The chemical problem at this site was how to cover a patch of β-strand, rich in isoleucine and proline, while also satisfying the backbone groups and charged side chains around it. The target was a DUF2141 domain-containing protein from Flavobacteriales, and the binder was a 119-residue nanobody. All structures and outcomes here came from computation, so the effects are plausible predictions that no measurement has verified.

Target sequence: MKFLILFLASIFSFSQSHKLEIEIPNVDEEGIIYIAIYDNAKDFDSGNNSPEIMALNIIEPIKVGLYNKTVDLKKGTYGVKVLIDTNGNADIDLNFFGLPKEQFGFSNNVLGLFGAPKFIKASFELNMDKKIIINLR

Starting nanobody: QVQLQESGGGLVQAGGSLRLSCAASGIILSLNLMAWYRQTPGKQRERIAIISEDDTTVYVDSVKGRFTISRDDAKNTMYLQMNSLIPEDTAVYYCNLIRNNGRKVRFFWGRGTQVTVSS

Co-folded model of the target and the binder:
Amino acid sequence: MKFLILFLASIFSFSQSHKLEIEIPNVDEEGIIYIAIYDNAKDFDSGNNSPEIMALNIIEPIKVGLYNKTVDLKKGTYGVKVLIDTNGNADIDLNFFGLPKEQFGFSNNVLGLFGAPKFIKASFELNMDKKIIINLR
Amino acid sequence: QVQLQESGGGLVQAGGSLRLSCAASGIILSLNLMAWYRQTPGKQRERIAIISEDDTTVYVDSVKGRFTISRDDAKNTMYLQMNSLIPEDTAVYYCNLIRNNGRKVRFFWGRGTQVTVSS
């Protein structure tokens, strides 16, 4: 019995995922945080922020100040978009345009000239546990 | 089939109170992000209150201190206690639930309940 339990625990402890910690140090107002994690350039660059094309999405209430979130993701290349919606005028489509008072940010703290950056600029490799810091604008 | 049904709306004088209910079937409310929205004719829906599974609540400024969102897990029901009502609170109020397992997101809406605040 003890020997079988140890064997099963060893099998189930094998994991190919890594932890990604996302720190957002500068939330200025309460609301809902939307975090969209993409695993490819096509979807990130598409301007389509529907959840079904994201590798992972996080939607939760947020308070002023420091925010931290840790998720498990497979090894890969990722880009992250963040939006704080304080007025309820954003929805799950993550409409970043026309929301000039809402805080937003992207992985690698990059910005596009007239909108979201390209994935090639915002992306990072996840091949071990990693922490990223996203400063909202 | 997931269903959300609002109740408790009606006509009330300014300064009065109402308690809205959102009863759910086919889904467990307390495992999801839940919200109240309201809509006046010709305007977009406005999210006014949020409650998460860990009981974190957020309100828009216009209702802070007057409205309280809560839930009763045993009844699978969310509530909005609305106090100190003013005519500007007149709207259709909607229950909303977002089920998010990280990879798929589903949105559920109730049919709405009318609240009318007379001056």
């Amino acid at each position: 019995m003890k020997f079988l339990i140890l064997f099963l625990a060893s099998i189930f402890s094998f994991s190919q995922s890594h932890k990604l910690e996302i720190e957002i140090p500068n939330v200025d107002e309460e609301g809902i945080i939307y975090i969209a994690i993409y695993d490819n350039a096509k979807d990130f660059d598409s301007g389509n922020n529907s959840p079904e094309i994201m590798a992972l999405n996080i939607i939760e209430p947020i308070k002023v100040g420091l925010y931290n979130k840790t998720v498990d993701l497979k090894k890969g290349t990722y880009g992250v978009k963040v939006l704080i919606d304080t007025n309820g005028n954003a929805d799950i489509d993550l409409n970043f345009f026309g929301l000039p008072k809402e805080q937003f940010g992207f992985s690698n703290n990059v910005l596009g000239l007239f909108g979201a950056p390209k994935f090639i600029k915002a992306s990072f490799e996840l091949n071990m546990d990693k922490k990223i810091i996203i400063n909202l604008r | 089939q997931v269903q959300l049904q609002e109740s408790g709306g009606g006509l009330v004088q300014a300064g009065g109170s109402l308690r809205l209910s959102c009863a759910a079937s086919g889904i467990i409310l307390s495992l999801n992000l839940m919200a109240w929205y309201r809509q006046t004719p010709g305007k977009q829906r406005e999210r006014i209150a949020i409650i998460s599974e860990d009981d974190t609540t957020v309100y828009v400024d216009s209702v802070k201190g007057r409205f309280t969102i809560s839930r009763d897990d045993a009844k699978n029901t969310m509530y909005l206690q609305m106090n100190s009502l003013i005519p500007e609170d007149t709207a259709v109020y909607y229950c909303n639930l977002i089920r998010n397992n990280g990879r798929k997101v589903r949105f559920f809406w109730g049919r709405g309940t009318q609240v009318t605040v007379s001056s």

Residues are numbered sequentially along each chain, without an antibody numbering scheme. In the starting model, the binder's CDR2 lay over target I32 and P61, with L33 of CDR1 against target I59 and P61. CDR3 hydrogen-bonded to target N57, while framework residues R47 and K64 formed salt bridges with target D85 and E30, respectively. Each variant was built on and compared with the parent sequence, meaning the best design up to that point.

Under I50→D, the predicted affinity moved downward. The binder's I50, in CDR2, had rested against target I32, and with aspartate there the complex could not be modelled reliably. A carboxylate is costly to bury against a hydrocarbon side chain, which probably explained the loss. Isoleucine stayed.

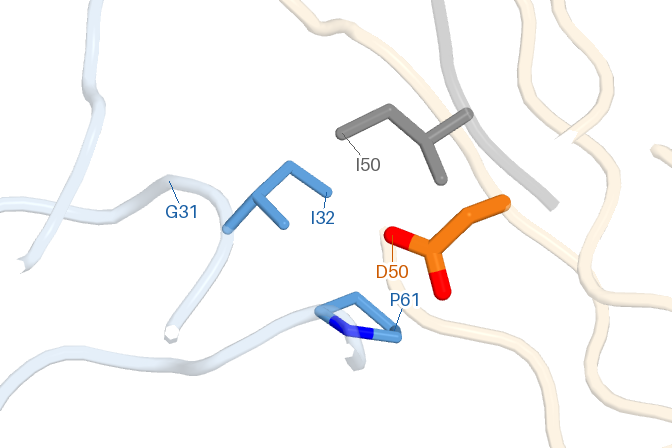
I50→D near target G31, I32 and P61, with the old side chain in gray, the new one in orange and target residues in blue. Here and below, any dashes link polar atoms that lie close in one sampled model; the text counts only contacts that most of the models share.

Carrying T56→V, the binder was predicted to bind better than the parent sequence. Both side chains lay against target P61 from CDR2. Valine has nearly the shape of threonine, with a methyl in place of the hydroxyl, so it probably offered the proline ring a better nonpolar match. The change was carried forward.

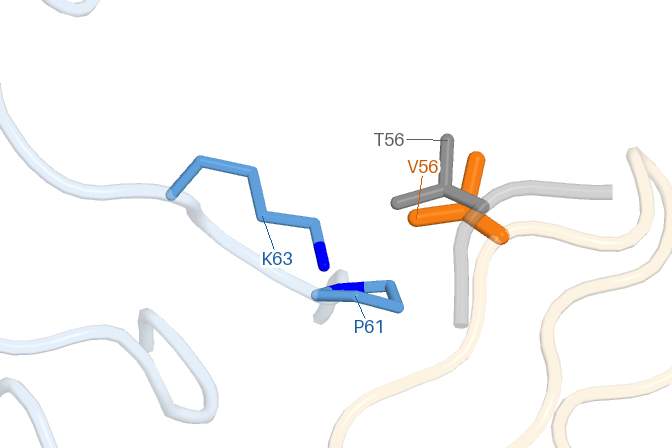
T56→V with target P61 and K63.

The F107→K change was classed as affinity-enhancing in the prediction. This CDR3 position contacted target I92 before and after, as the methylene groups of lysine can stand in for part of an aromatic surface. The new positive charge may also have suited neighbouring target D91, although no salt bridge was evident at this stage. Lysine joined the parent sequence.

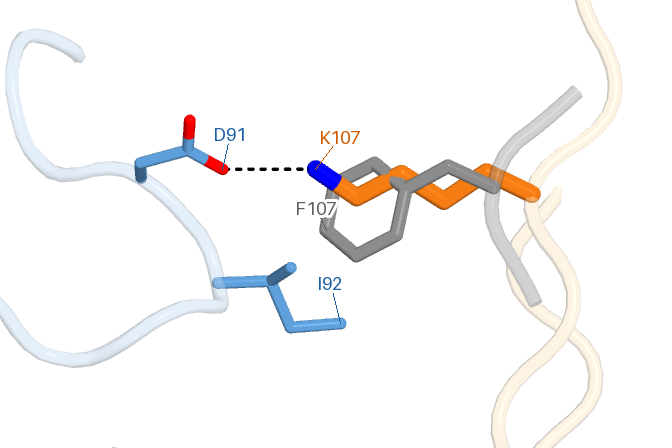
F107→K with target D91 and I92.

Introduced into CDR2, Y59→F was neutral for computed binding. Tyrosine and phenylalanine each only grazed target E30, which suggested that the hydroxyl contributed little to the interface. The parent sequence kept its tyrosine.

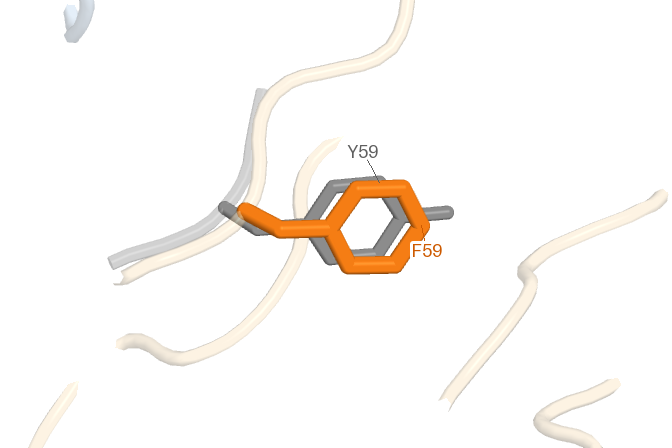
Y59→F, with no target residue close enough to be drawn.

In predicted binding, the D55→L variant was improved. Neither residue at this CDR2 position touched the target consistently, and the binder's K107 actually lost its contact with target I92, so the contacts did not explain the gain. Removing a negative charge or altering the loop's preferred shape might have helped. Leucine was retained.

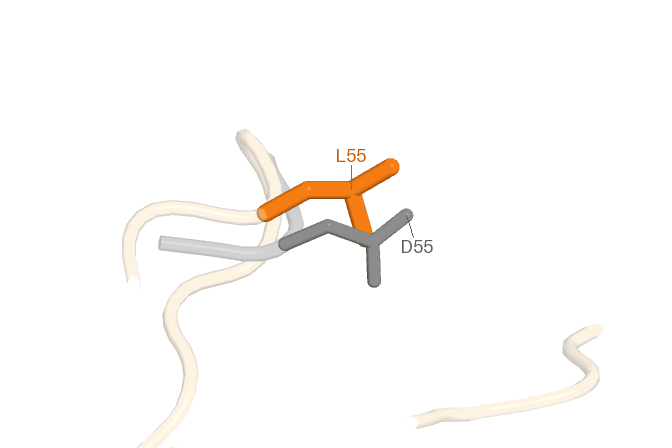
D55→L, with no target residue near enough to appear.

With V56→D, the modelled affinity fell. Valine had sat against target P61, whereas aspartate hardly reached it, and a new hydrogen bond from binder R103 to the backbone of target A55 did not compensate. The order of valine, then threonine, then aspartate suggested that this position rewarded nonpolar surface, even with the positive charge of target K63 nearby. Valine remained.

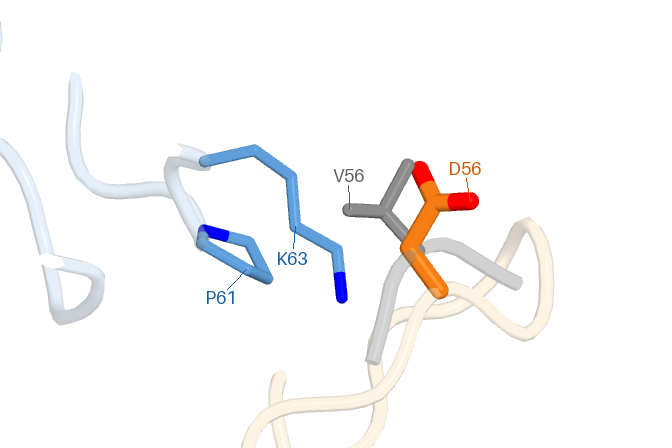
V56→D with target P61 and K63.

A binder carrying T57→A was expected to bind more tightly than the parent sequence. This CDR2 residue hydrogen-bonded to target K63 through its backbone, and alanine preserved that bond. The threonine side chain was apparently dispensable, though the contacts did not show why trimming it helped. Alanine was carried forward.

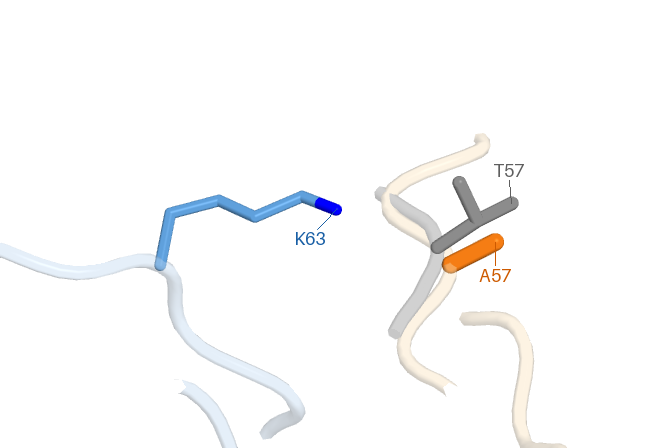
T57→A with target K63.

The prediction put L33→W down as strongly affinity-reducing. Leucine had reached from CDR1 to target I59, and the tryptophan variant gave no dependable binding arrangement. Both residues are hydrophobic, so size and shape were the likely problem: a rigid indole may not have fitted the space that leucine occupied. Leucine stayed.

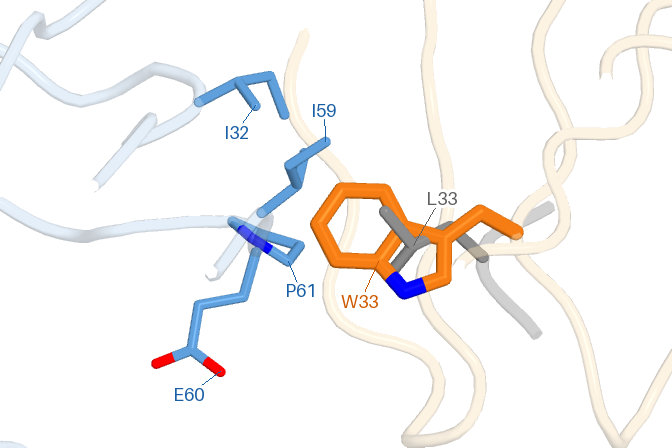
L33→W with target I32, I59, E60 and P61.

Introduced together, I28→T/L31→N/M34→L were an improvement for predicted binding. None of these CDR1 positions made a lasting contact with the target before or after, but binder V56 gained a contact with target K63. The effect may have been indirect, through the way CDR1 settled beside the other loops, and it could not be assigned to any single change. All three entered the parent sequence.

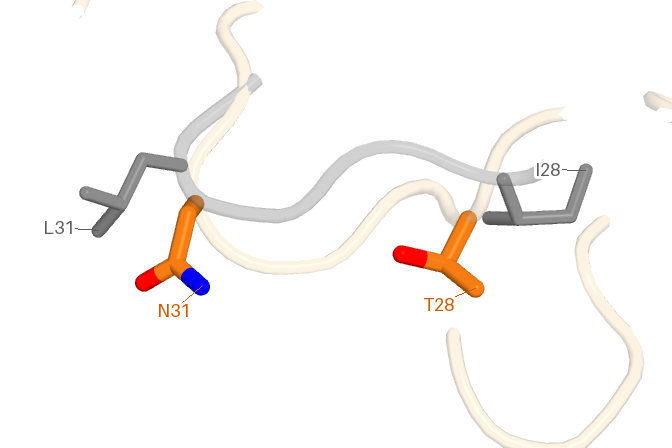
I28→T and L31→N, with no target residue within drawing range.

As for computed binding, the R99→Q variant was essentially unchanged. Neither side chain at this CDR3 position engaged the target steadily, so the lost positive charge seemingly had little part in recognition. Arginine was left in place.

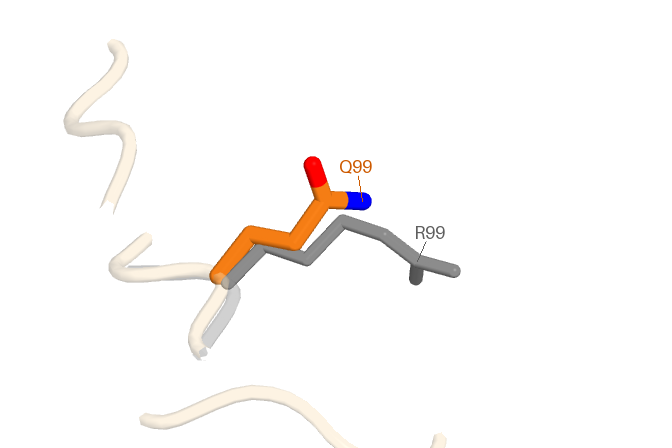
R99→Q, with no target residue close enough to be shown.

Under V56→W/I98→L/V105→I, the predicted affinity dropped sharply. Binder position 56 still met target P61 and K63, position 105 in CDR3 still met target P51, I59 and I92, and position 98 remained without a regular partner. The contacts therefore gave no clear explanation. Added bulk at 56 or 105 could have strained the fit, but the changes were not tested separately, and none was kept.

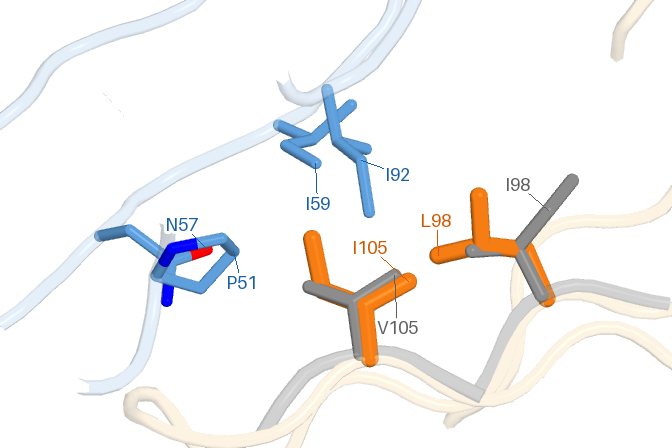
V105→I and I98→L with target P51, N57, I59 and I92.

Carrying I51→V/S52→T/A57→G in CDR2, the binder was predicted to bind far worse than the parent sequence. Position 51 lost its marginal contact with target P61, while T52 still lay against that proline and G57 kept the backbone bond to target K63. The larger shifts were elsewhere: binder V56 came away from target P61 and K63, and binder R103 lost its bond to the backbone of target M54.

In exchange, binder L33 gained a contact with target P61, and binder R47 formed hydrogen bonds to the backbone of target D85 and G88. The nanobody seemed to have reseated itself less favourably, perhaps through altered branching or the flexibility of glycine, although no one change could be blamed. The parent sequence stood.

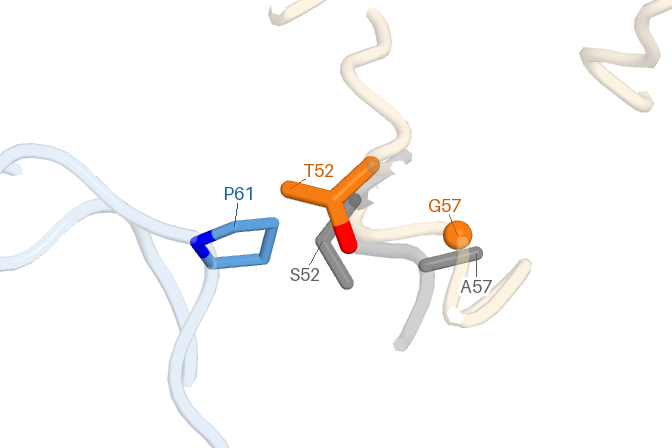
S52→T and A57→G with target P61.

R103→Y fell among the affinity-reducing changes in the model. The CDR3 arginine had made a backbone-to-backbone hydrogen bond with target E52 and had also bonded to the backbone of target M54. Tyrosine gave these up and leaned on target A55 and L56 instead. The new nonpolar contact apparently did not repay the lost polar anchoring, and arginine was retained.

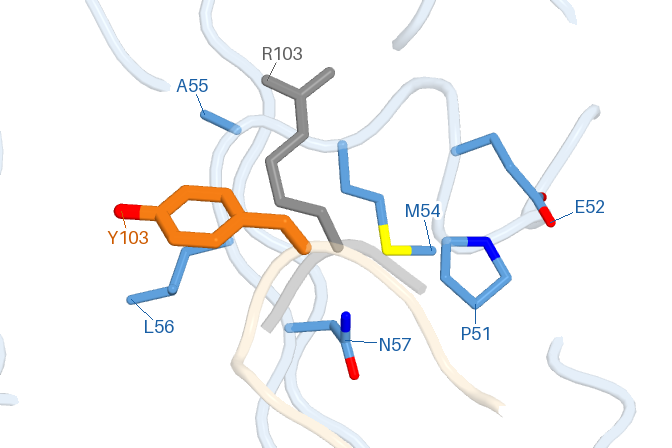
R103→Y with target P51, E52, M54, A55, L56 and N57.

Placed in CDR3, G102→E was a setback for predicted binding. Glutamate kept the hydrogen bonds that glycine's backbone had made to target N57, and binder N100 even gained one to that residue's backbone. Since the bonds survived, the cost may have come from fitting a side chain, here a charged one, so close to the target strand. The change was dropped.

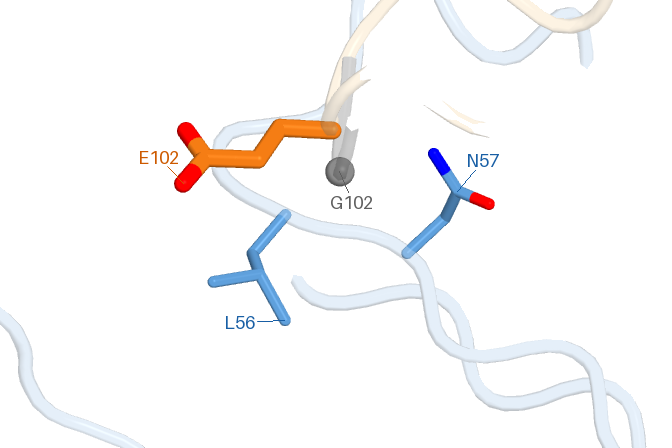
G102→E with target L56 and N57.

The G102→A variant was also impaired in modelled binding. Again the backbone bonds to target N57 persisted. That a single methyl was unfavourable argued against charge as the whole explanation, and pointed to limited room or to a backbone conformation that glycine adopts most easily. Glycine stayed.

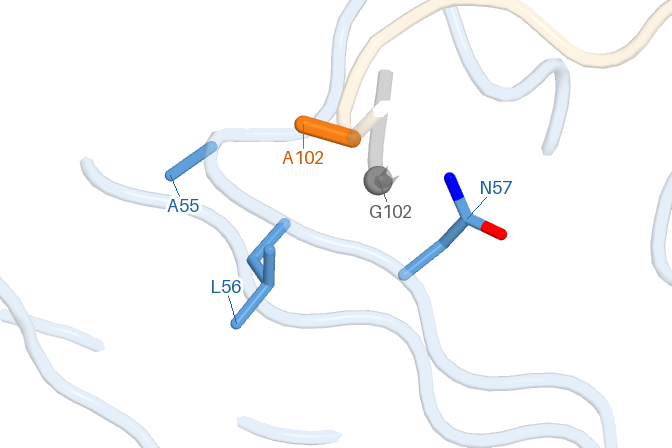
G102→A with target A55, L56 and N57.

Under G102→T, the computed affinity moved steeply downward. Threonine lost the backbone bonds and only brushed target N57. Binder N100 also lost its hydrogen bond to N57, forming one to the backbone of target I59 instead. A β-branched side chain probably disrupted a pairing that could still form, at a price, with alanine or glutamate. This change was not kept.

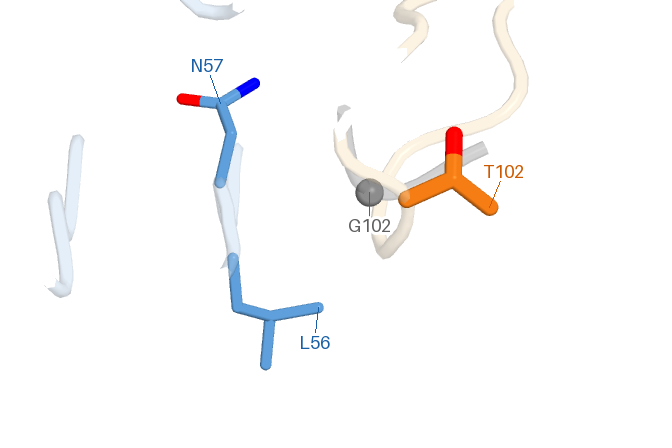
G102→T with target L56 and N57.

The best design overall combined I28→T/L31→N/M34→L/D55→L/T56→V/T57→A/F107→K. It was predicted to bind far better than the starting nanobody, and its interface was modelled with confidence. In that model, binder K107 both contacted target I92 and formed a salt bridge with target D91.

Final sequence: QVQLQESGGGLVQAGGSLRLSCAASGITLSNNLLAWYRQTPGKQRERIAIISEDLVAVYVDSVKGRFTISRDDAKNTMYLQMNSLIPEDTAVYYCNLIRNNGRKVRKFWGRGTQVTVSS

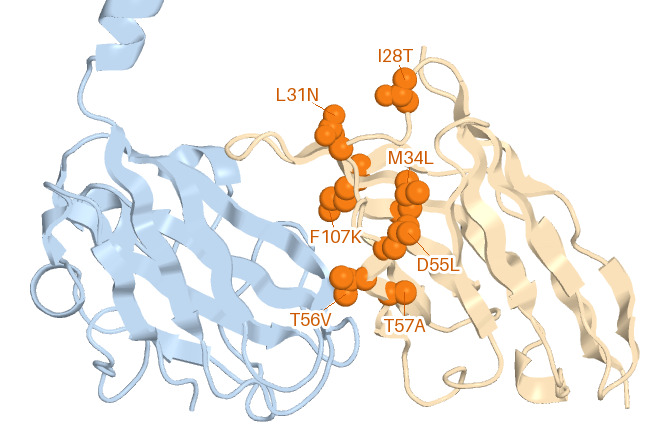
The whole final complex, with the target in pale blue, the binder in pale orange and the side chains that differ from the start as orange spheres.

For this target, the predictions favoured modestly sized aliphatic side chains over the hydrophobic patch: binder L33 against target I59, I50 against target I32, and V56 against target P61 and K63. Binder S52 and V58 also covered P61, and V105 met target P51, I59 and I92, though none of these three was varied alone.

Around that patch, the models favoured backbone hydrogen bonding, with alanine at binder 57 beside target K63, glycine at 102 joining N100 on target N57, and arginine at 103 holding target E52 and M54. Positive charges complemented the acidic rim, with binder K107 facing target D91 and the unvaried R47 and K64 facing target D85 and E30. The predictions argued against aspartate at binder 50 or 56, tryptophan at 33, tyrosine at 103, and every side chain tried in place of glycine at 102.